Client: Here is the target, the flagellar assembly factor FliW from Syntrophobacteraceae: MQIQTSRFGLLNLEETTFICFPWGIPGFENLKRYVLLQHRDGPFQWLQAVDDPDVAFVVCPPEVVGVLYRIGSDQGKPIRVEKAEDLAVFVLVSFDRAGKNIRAHLRSPLLVNAATREGYQWILDAEDLPKVTVPAPQKEPGKTSTP

And here is the starting nanobody: EVQLVESGGGLVQAGDSLRLSCTASGRTDDDYITAWFRQAPGKEREFVSVIDLLDGITDYADSVRGRFSISADSAKNTVYLQMNSLKPEDTAVYYCAVGPSYLWDYAFRPSIYAHWGQGTQVTVSS

The two are predicted to dock like this:
Amino acid sequence: MQIQTSRFGLLNLEETTFICFPWGIPGFENLKRYVLLQHRDGPFQWLQAVDDPDVAFVVCPPEVVGVLYRIGSDQGKPIRVEKAEDLAVFVLVSFDRAGKNIRAHLRSPLLVNAATREGYQWILDAEDLPKVTVPAPQKEPGKTSTP
Amino acid sequence: EVQLVESGGGLVQAGDSLRLSCTASGRTDDDYITAWFRQAPGKEREFVSVIDLLDGITDYADSVRGRFSISADSAKNTVYLQMNSLKPEDTAVYYCAVGPSYLWDYAFRPSIYAHWGQGTQVTVSS
């Protein structure tokens, strides 16, 4: 299938790579189909709207920005998650004008079921905010740097 | 749950200045952009200005650039629009709106804003 994009030109992609957002992403509720495109260098990807050439979001895995989400089984139900390993989490990010610093939007991750290829944006309540991951030194037990 | 209240509108003469205020309640973080839009009778709602509350970066419609200035006072949960050198064509109802900061590149689109104020009238007589 051919996809028009303002950033990448005309792409020829398999529909099996599309991710369906049945409720869209807030602000773009009418855009249901997205595709992840590889960002050239680094851990970031573009979540490109299939049906709007101008709409794309920069995303990354939570570990890239040093956070861990606690996700209960209720959060996977809207997208029919059956196995924990099928649930993928993406953090929306933006870059400052110089392109040197990232800003992670931690309260609004995207949840994607890799098996069903469905996703939605989870808007967190304050008690659901992600834990900042302590760097995992993977050192011998008995070091004082871990609880 | 976010509620926005605009104030500061009024009737002024061409060349005058006004400052509009948009006070927000119910916000839980500063991961928002706040924008001003305006709507004159019989016209579409048009983008005026936007500020990212976290880093203070701003943008303006070309029709107001250099005359209008947007700013924020986070301690008061208030965004201001300073309007200088007002012209009769600035006559409109002015609305503030908030939306997610990750939609900055789409800030000119009214559709990205989930919460809107009720508007404040600005009338500029010649």

How does it sit?

Consultant: Every structure and binding effect here is a computed prediction, not a measurement. Numbering runs sequentially along each chain, without an antibody scheme.

In the nanobody's CDR3, Y102 lies against target L92, H105, S108 and Q121, while L103, Y106, R109 and I112 gather around target F28. In CDR1 and CDR2, D29 forms a salt bridge with target R107, and D31 and D52 with target R103. This design is the running best until something beats it.

Client: In the first round, how would Y102F+Y106R change the interaction with the target?

Consultant: It is predicted to weaken it greatly. Binder 102 loses the hydroxyl that can bond to target Q121, and a flexible cation replaces the 106 ring, which lay on target F28 and V55 and bonded to R7. Arginine beside arginine may be unwelcome, but the variant has no reliable placement to inspect.

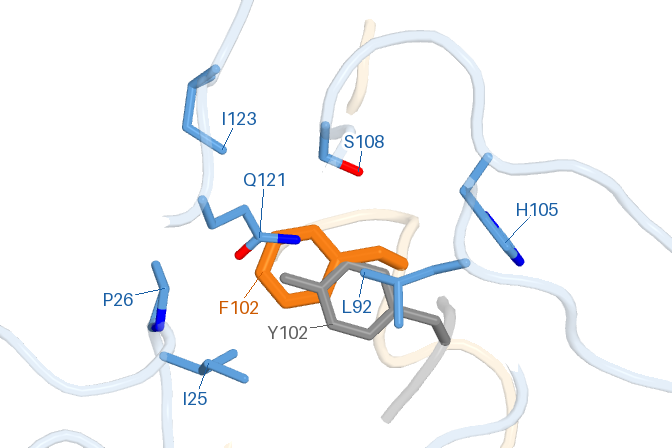
Y102F near target L92, H105 and Q121, with the old side chain gray, the new one orange and target residues blue. Each close-up shows one of several predicted models, with close polar atoms joined by dashes; a bond that most other predictions lack is treated as absent in the text.

Client: Would Y102H+Y106M tighten or loosen the grip?

Consultant: Loosen it sharply, in the prediction. No dependable complex emerges. Histidine offers target L92 a smaller, more polar ring, and methionine lacks tyrosine's flat face and hydroxyl. Either could be responsible.

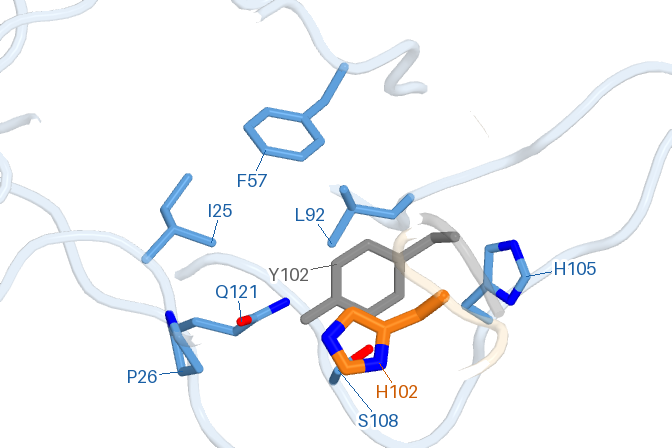
Y102H beside target L92, H105 and Q121.

Client: Claim: the D52E+Y106L variant and the running best bind about equally. True or false?

Consultant: False; predicted binding is far worse, and the placement is uncertain. Glutamate keeps the charge that paired with target R103 but lengthens its reach. Leucine cannot reproduce the tyrosine's side-chain hydrogen bonding around target R7, D54 and A56.

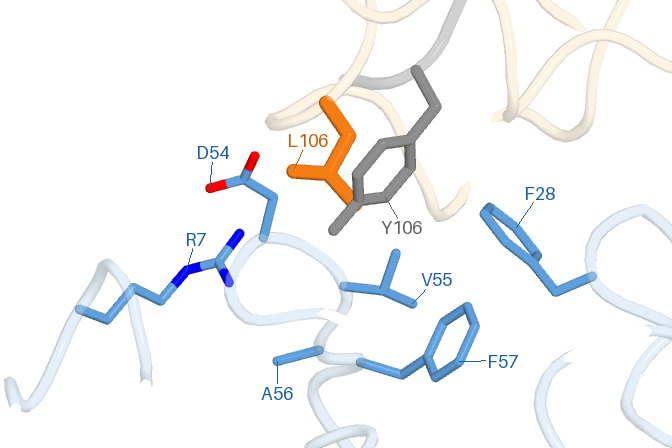
Y106L among target R7, F28, V55 and A56.

Client: Predict the outcome of D31N+I112A on complex formation.

Consultant: It is predicted to be about unaffected. Binder N31 gives up the links to target R103 and H105, and A112 leaves target F28 and only grazes G27. Binder Y106 gains contact with target F57. The lost contacts seem dispensable, or are compensated.

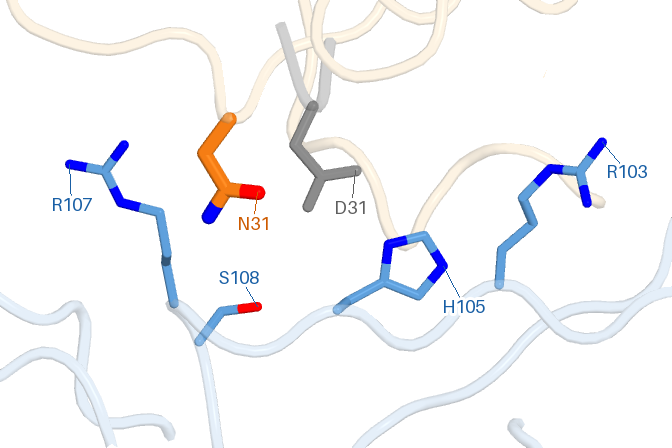
D31N near target R103, H105 and R107.

Client: How would L103P+W104Y change the interaction?

Consultant: It should weaken it greatly, by the model, which cannot settle on a complex. Binder L103 rested on target F28 and F57, whereas W104 only brushed target R97. Proline restricts the backbone and removes its NH, so it may distort CDR3, though the two mutations aren't separated.

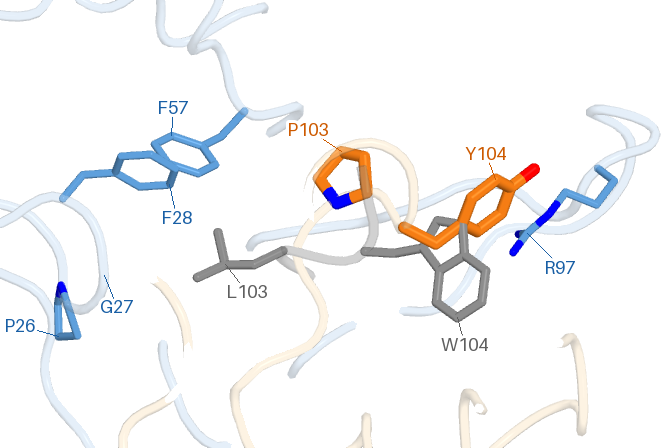
L103P+W104Y laid onto the earlier design's pose, near target F28, F57 and R97.

Client: Would L103Q+W104H tighten or loosen the grip?

Consultant: Neither, the prediction suggests. Binder Q103 loses target F57 but stays on F28 and bonds to the P26 backbone. Binder H104 makes no lasting contact, and S111 gains a bond to the target's G27 backbone. These polar bonds may offset the lost hydrophobic contact.

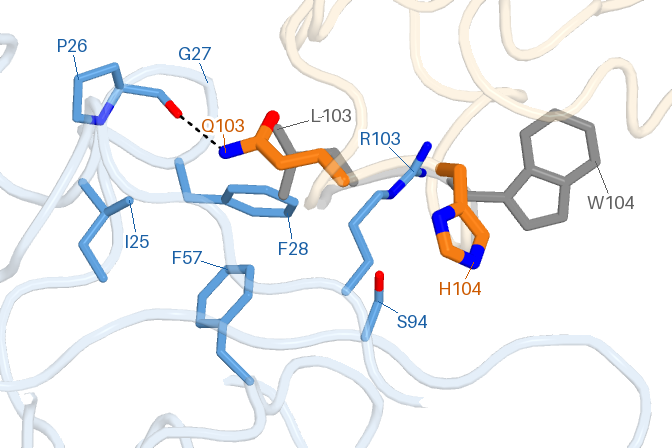
L103Q+W104H near target P26, F28 and F57.

Client: Claim: D31G+R109K binds about as well as the running best. True or false?

Consultant: False; it is predicted to bind worse, with no trustworthy placement. Glycine removes the side chain that engaged target R103 and H105 and may loosen CDR1. Lysine keeps the charge but lacks the flat guanidinium of R109, which lay on target F28 and paired with target D52.

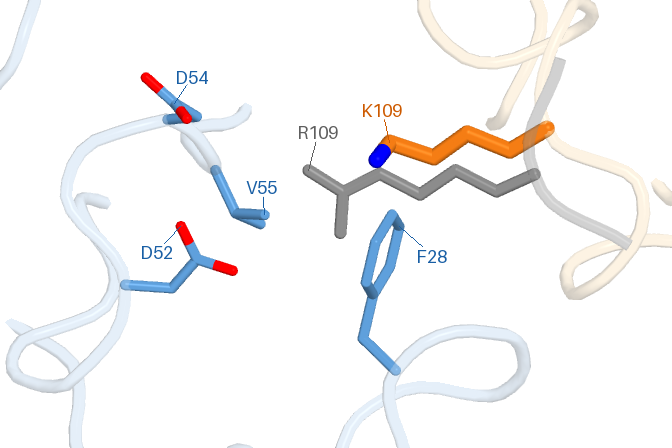
R109K near target F28 and D52.

Client: Predict the outcome of D31N+L54E on complex formation.

Consultant: Complex formation is predicted to be favoured, so this becomes the running best. Binder N31 now leans on target R107. Binder E54 has no persistent contact, while binder D52 and I57 settle against target R103, where L54 had been. Binder R109 loses its salt bridge. Extra negative charge may suit this arginine-rich surface, but the contacts don't clearly explain the gain.

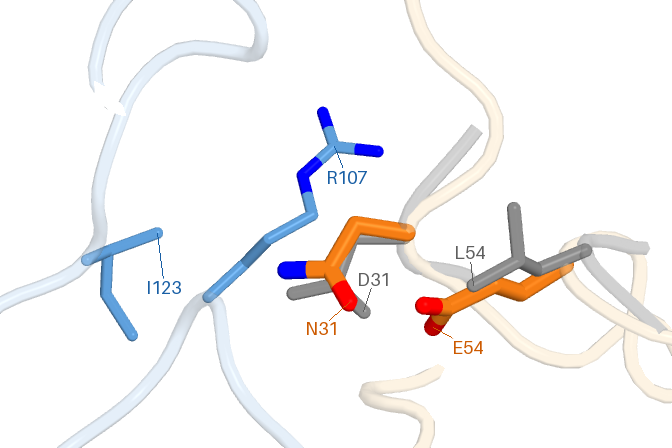
D31N+L54E with the old binder laid onto the new pose, showing target R107 and I123.

Client: How would N31Q+L103W change the interaction?

Consultant: It likely wouldn't change predicted binding. Binder Q31 trades target R107 for a hydrogen bond to R103. Binder W103 keeps target F28 and F57, adds I25 and L92, and bonds to the P26 backbone. Elsewhere, binder R109 regains its salt bridge while D59 loses one with target R97. There is apparently room for a big ring, without net benefit in this pairing.

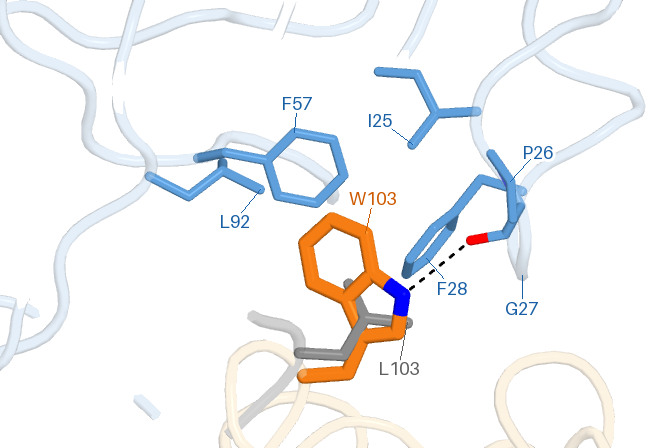
L103W among target I25, P26, F28, F57 and L92.

Client: Would N31D+Y102F tighten or loosen the grip?

Consultant: Neither, as computed. Binder 31 stays against target R107. Binder F102 loses hydrogen bonds to target Q121 and the P26 backbone, but keeps the ring's contacts and also rests on I25 and P26. The ring seems to matter more than the hydroxyl, which casts suspicion on Y106R in the first round.

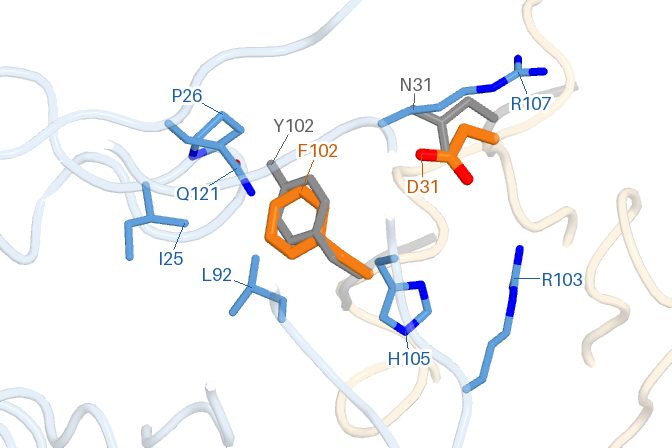
Y102F+N31D near target P26, L92, R107 and Q121.

Client: Claim: D52Q+Y102S binds about as well as the running best. True or false?

Consultant: False; its predicted binding is worse. Binder Q52 reduces the salt bridge with target R103 to a hydrogen bond. Binder S102 still bonds to target Q121 and touches L92 and H105, but loses S108 and P26. New bonds from binder S101 and D105 apparently can't make up for the missing charge and ring.

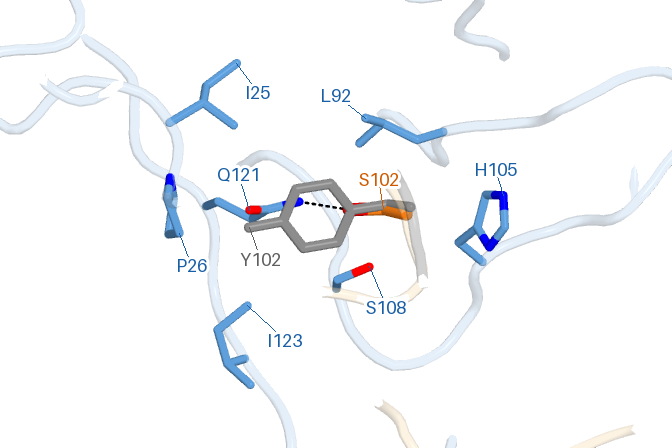
Y102S near target L92, H105, S108 and Q121.

Client: Predict the outcome of T34M+P100Y on complex formation.

Consultant: It is predicted to be strongly favoured, and this is the new running best. In CDR3, P100 only skimmed target P26, whereas Y100 lies against both P26 and I123, nonpolar surfaces suited to a broad ring. That is the likeliest explanation. Binder 34, in CDR1, makes no regular target contact before or after, though methionine could help indirectly.

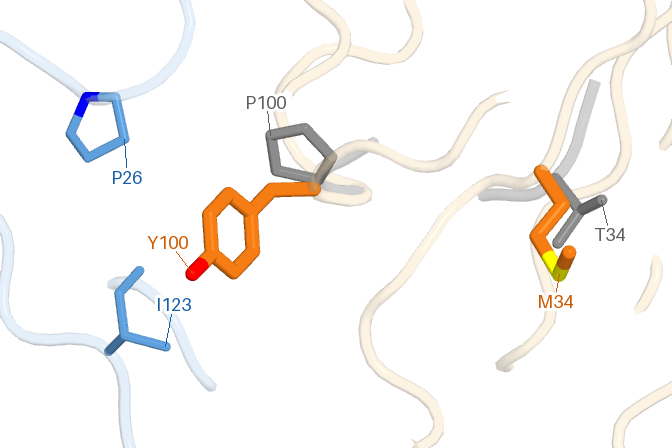
P100Y+T34M with target P26 and I123.

Client: How would T58I+Y102Q change the interaction?

Consultant: It would weaken it, the model says. Binder 58, in CDR2, stays off the interface. Binder Q102 keeps the bond to target Q121 but loses I25, F57 and the P26 backbone, and binder L103 also leaves F57. A slim polar side chain probably underfills this site.

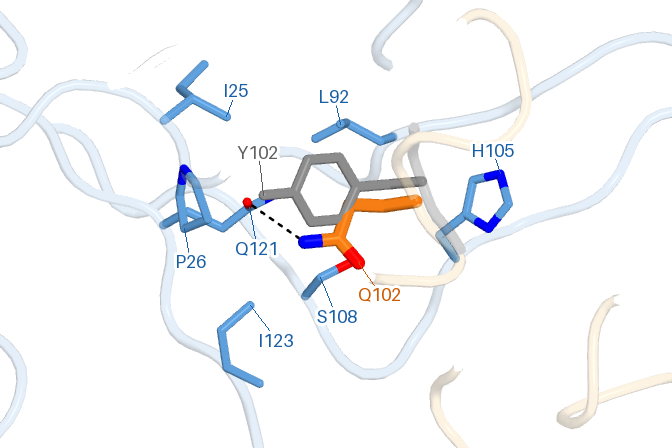
Y102Q near target I25, P26, L92 and Q121.

Client: Would D52Q+Y106L tighten or loosen the grip?

Consultant: Loosen it greatly, according to the prediction, with no credible complex. It removes both the charge facing target R103 and the ring resting on target F28, V55 and F57, so blame can't be divided.

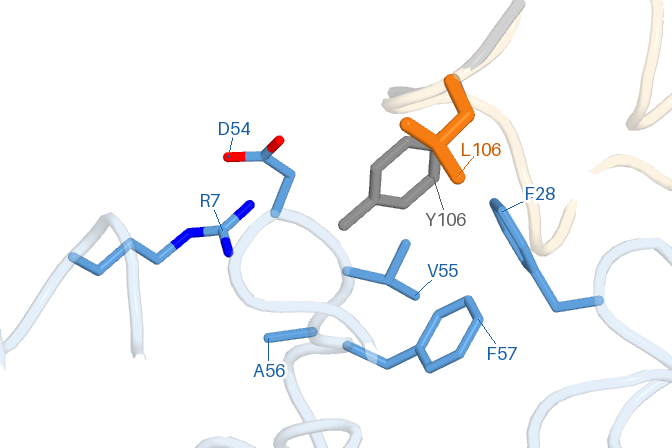
Y106L laid onto the earlier design's pose, near target F28, V55 and F57.

Client: Claim: Y100F+Y106L binds about as well as the running best. True or false?

Consultant: False; it is expected to bind far worse, and its position is unresolved. Phenylalanine preserves the ring that met target P26 and I123. Leucine at 106 removes both ring and hydroxyl, and has failed with each partner mutation, making it the likelier cause.

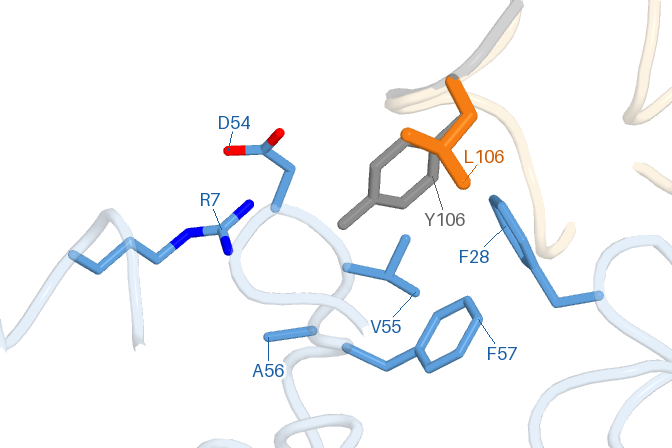
Y106L laid onto the earlier design's pose, near target R7, F28 and A56.

Client: Predict the outcome of D29W+Y102L on complex formation.

Consultant: It is predicted to be strongly disfavoured, without a convincing placement. Tryptophan removes binder D29's unfavourable closeness to target D125, but also its salt bridge with target R107. Branched leucine may fit poorly where the flat Y102 lay among target I25, L92 and H105.

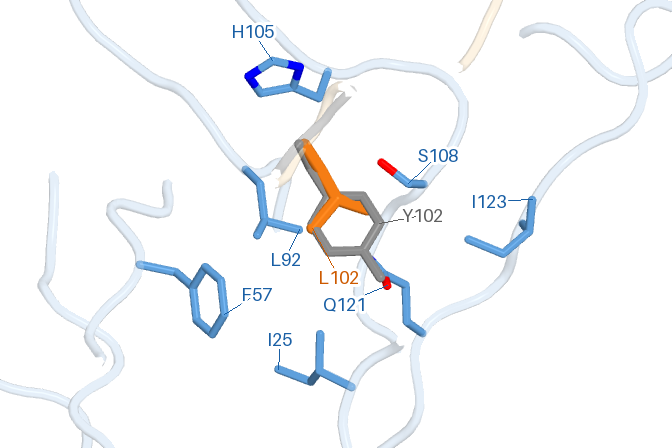
Y102L among target I25, F57, L92 and H105.

Client: How would T28I+D105N change the interaction?

Consultant: It is predicted to strengthen it, so the variant becomes the running best. Binder 28, in CDR1, stays clear of the target. In CDR3, D105 just brushed target S94, whereas N105 bonds to the target's F95 backbone, plausibly because an amide can donate a hydrogen bond where a carboxylate cannot. Binder N31 gains a bond to target S108, while Y106 loses target R7 and F57. Neither mutation is tested alone.

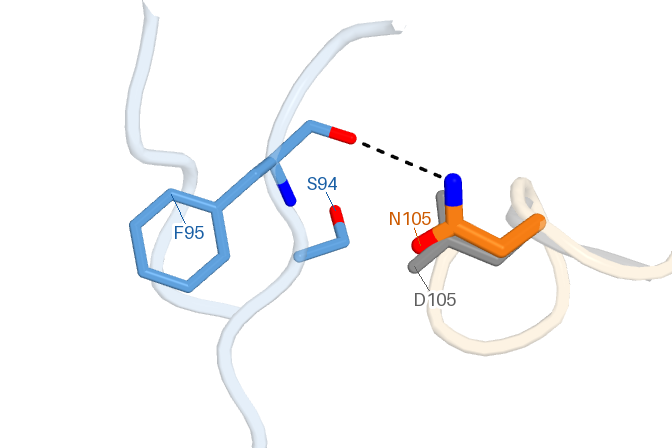
D105N beside target S94 and F95.

Client: Which design is best overall?

Consultant: That last one, carrying T28I+D31N+T34M+L54E+P100Y+D105N. It has a confidently modelled interface and is predicted to bind far better than the start.

Its sequence is: EVQLVESGGGLVQAGDSLRLSCTASGRIDDNYIMAWFRQAPGKEREFVSVIDLEDGITDYADSVRGRFSISADSAKNTVYLQMNSLKPEDTAVYYCAVGYSYLWNYAFRPSIYAHWGQGTQVTVSS

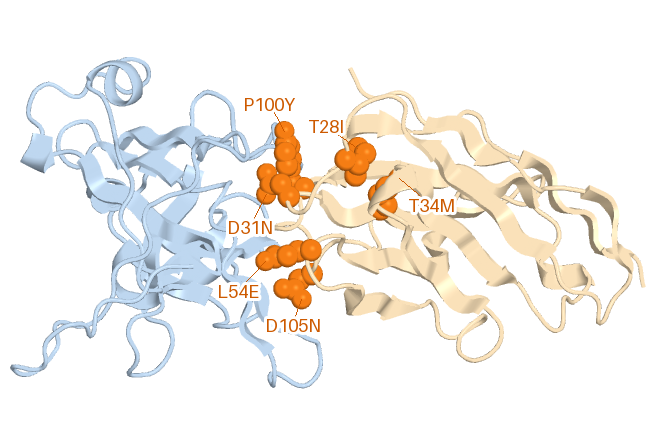
The whole final complex, with the target pale blue, the binder pale orange and side chains that differ from the start as orange spheres.

Client: So what does this target want from a binder?

Consultant: The predictions favour aromatic rings in CDR3: tyrosine at 100 against target P26 and I123, tyrosine or phenylalanine at 102 against target L92, H105 and Q121, and tyrosine at 106 on target F28 and V55. They also favour an amide at binder 105 facing the target's F95 backbone, and keeping acids at binder 29 and 52 opposite target R107 and R103. Binder 31 accepts aspartate, asparagine or glutamine, and 103 accepts leucine, glutamine or tryptophan.

They argue against replacing Y106, putting anything but a phenyl-type ring at 102, and introducing proline at 103, and they advise caution with D31G+R109K. Since the mutations all come in pairs, each single-position preference remains an inference.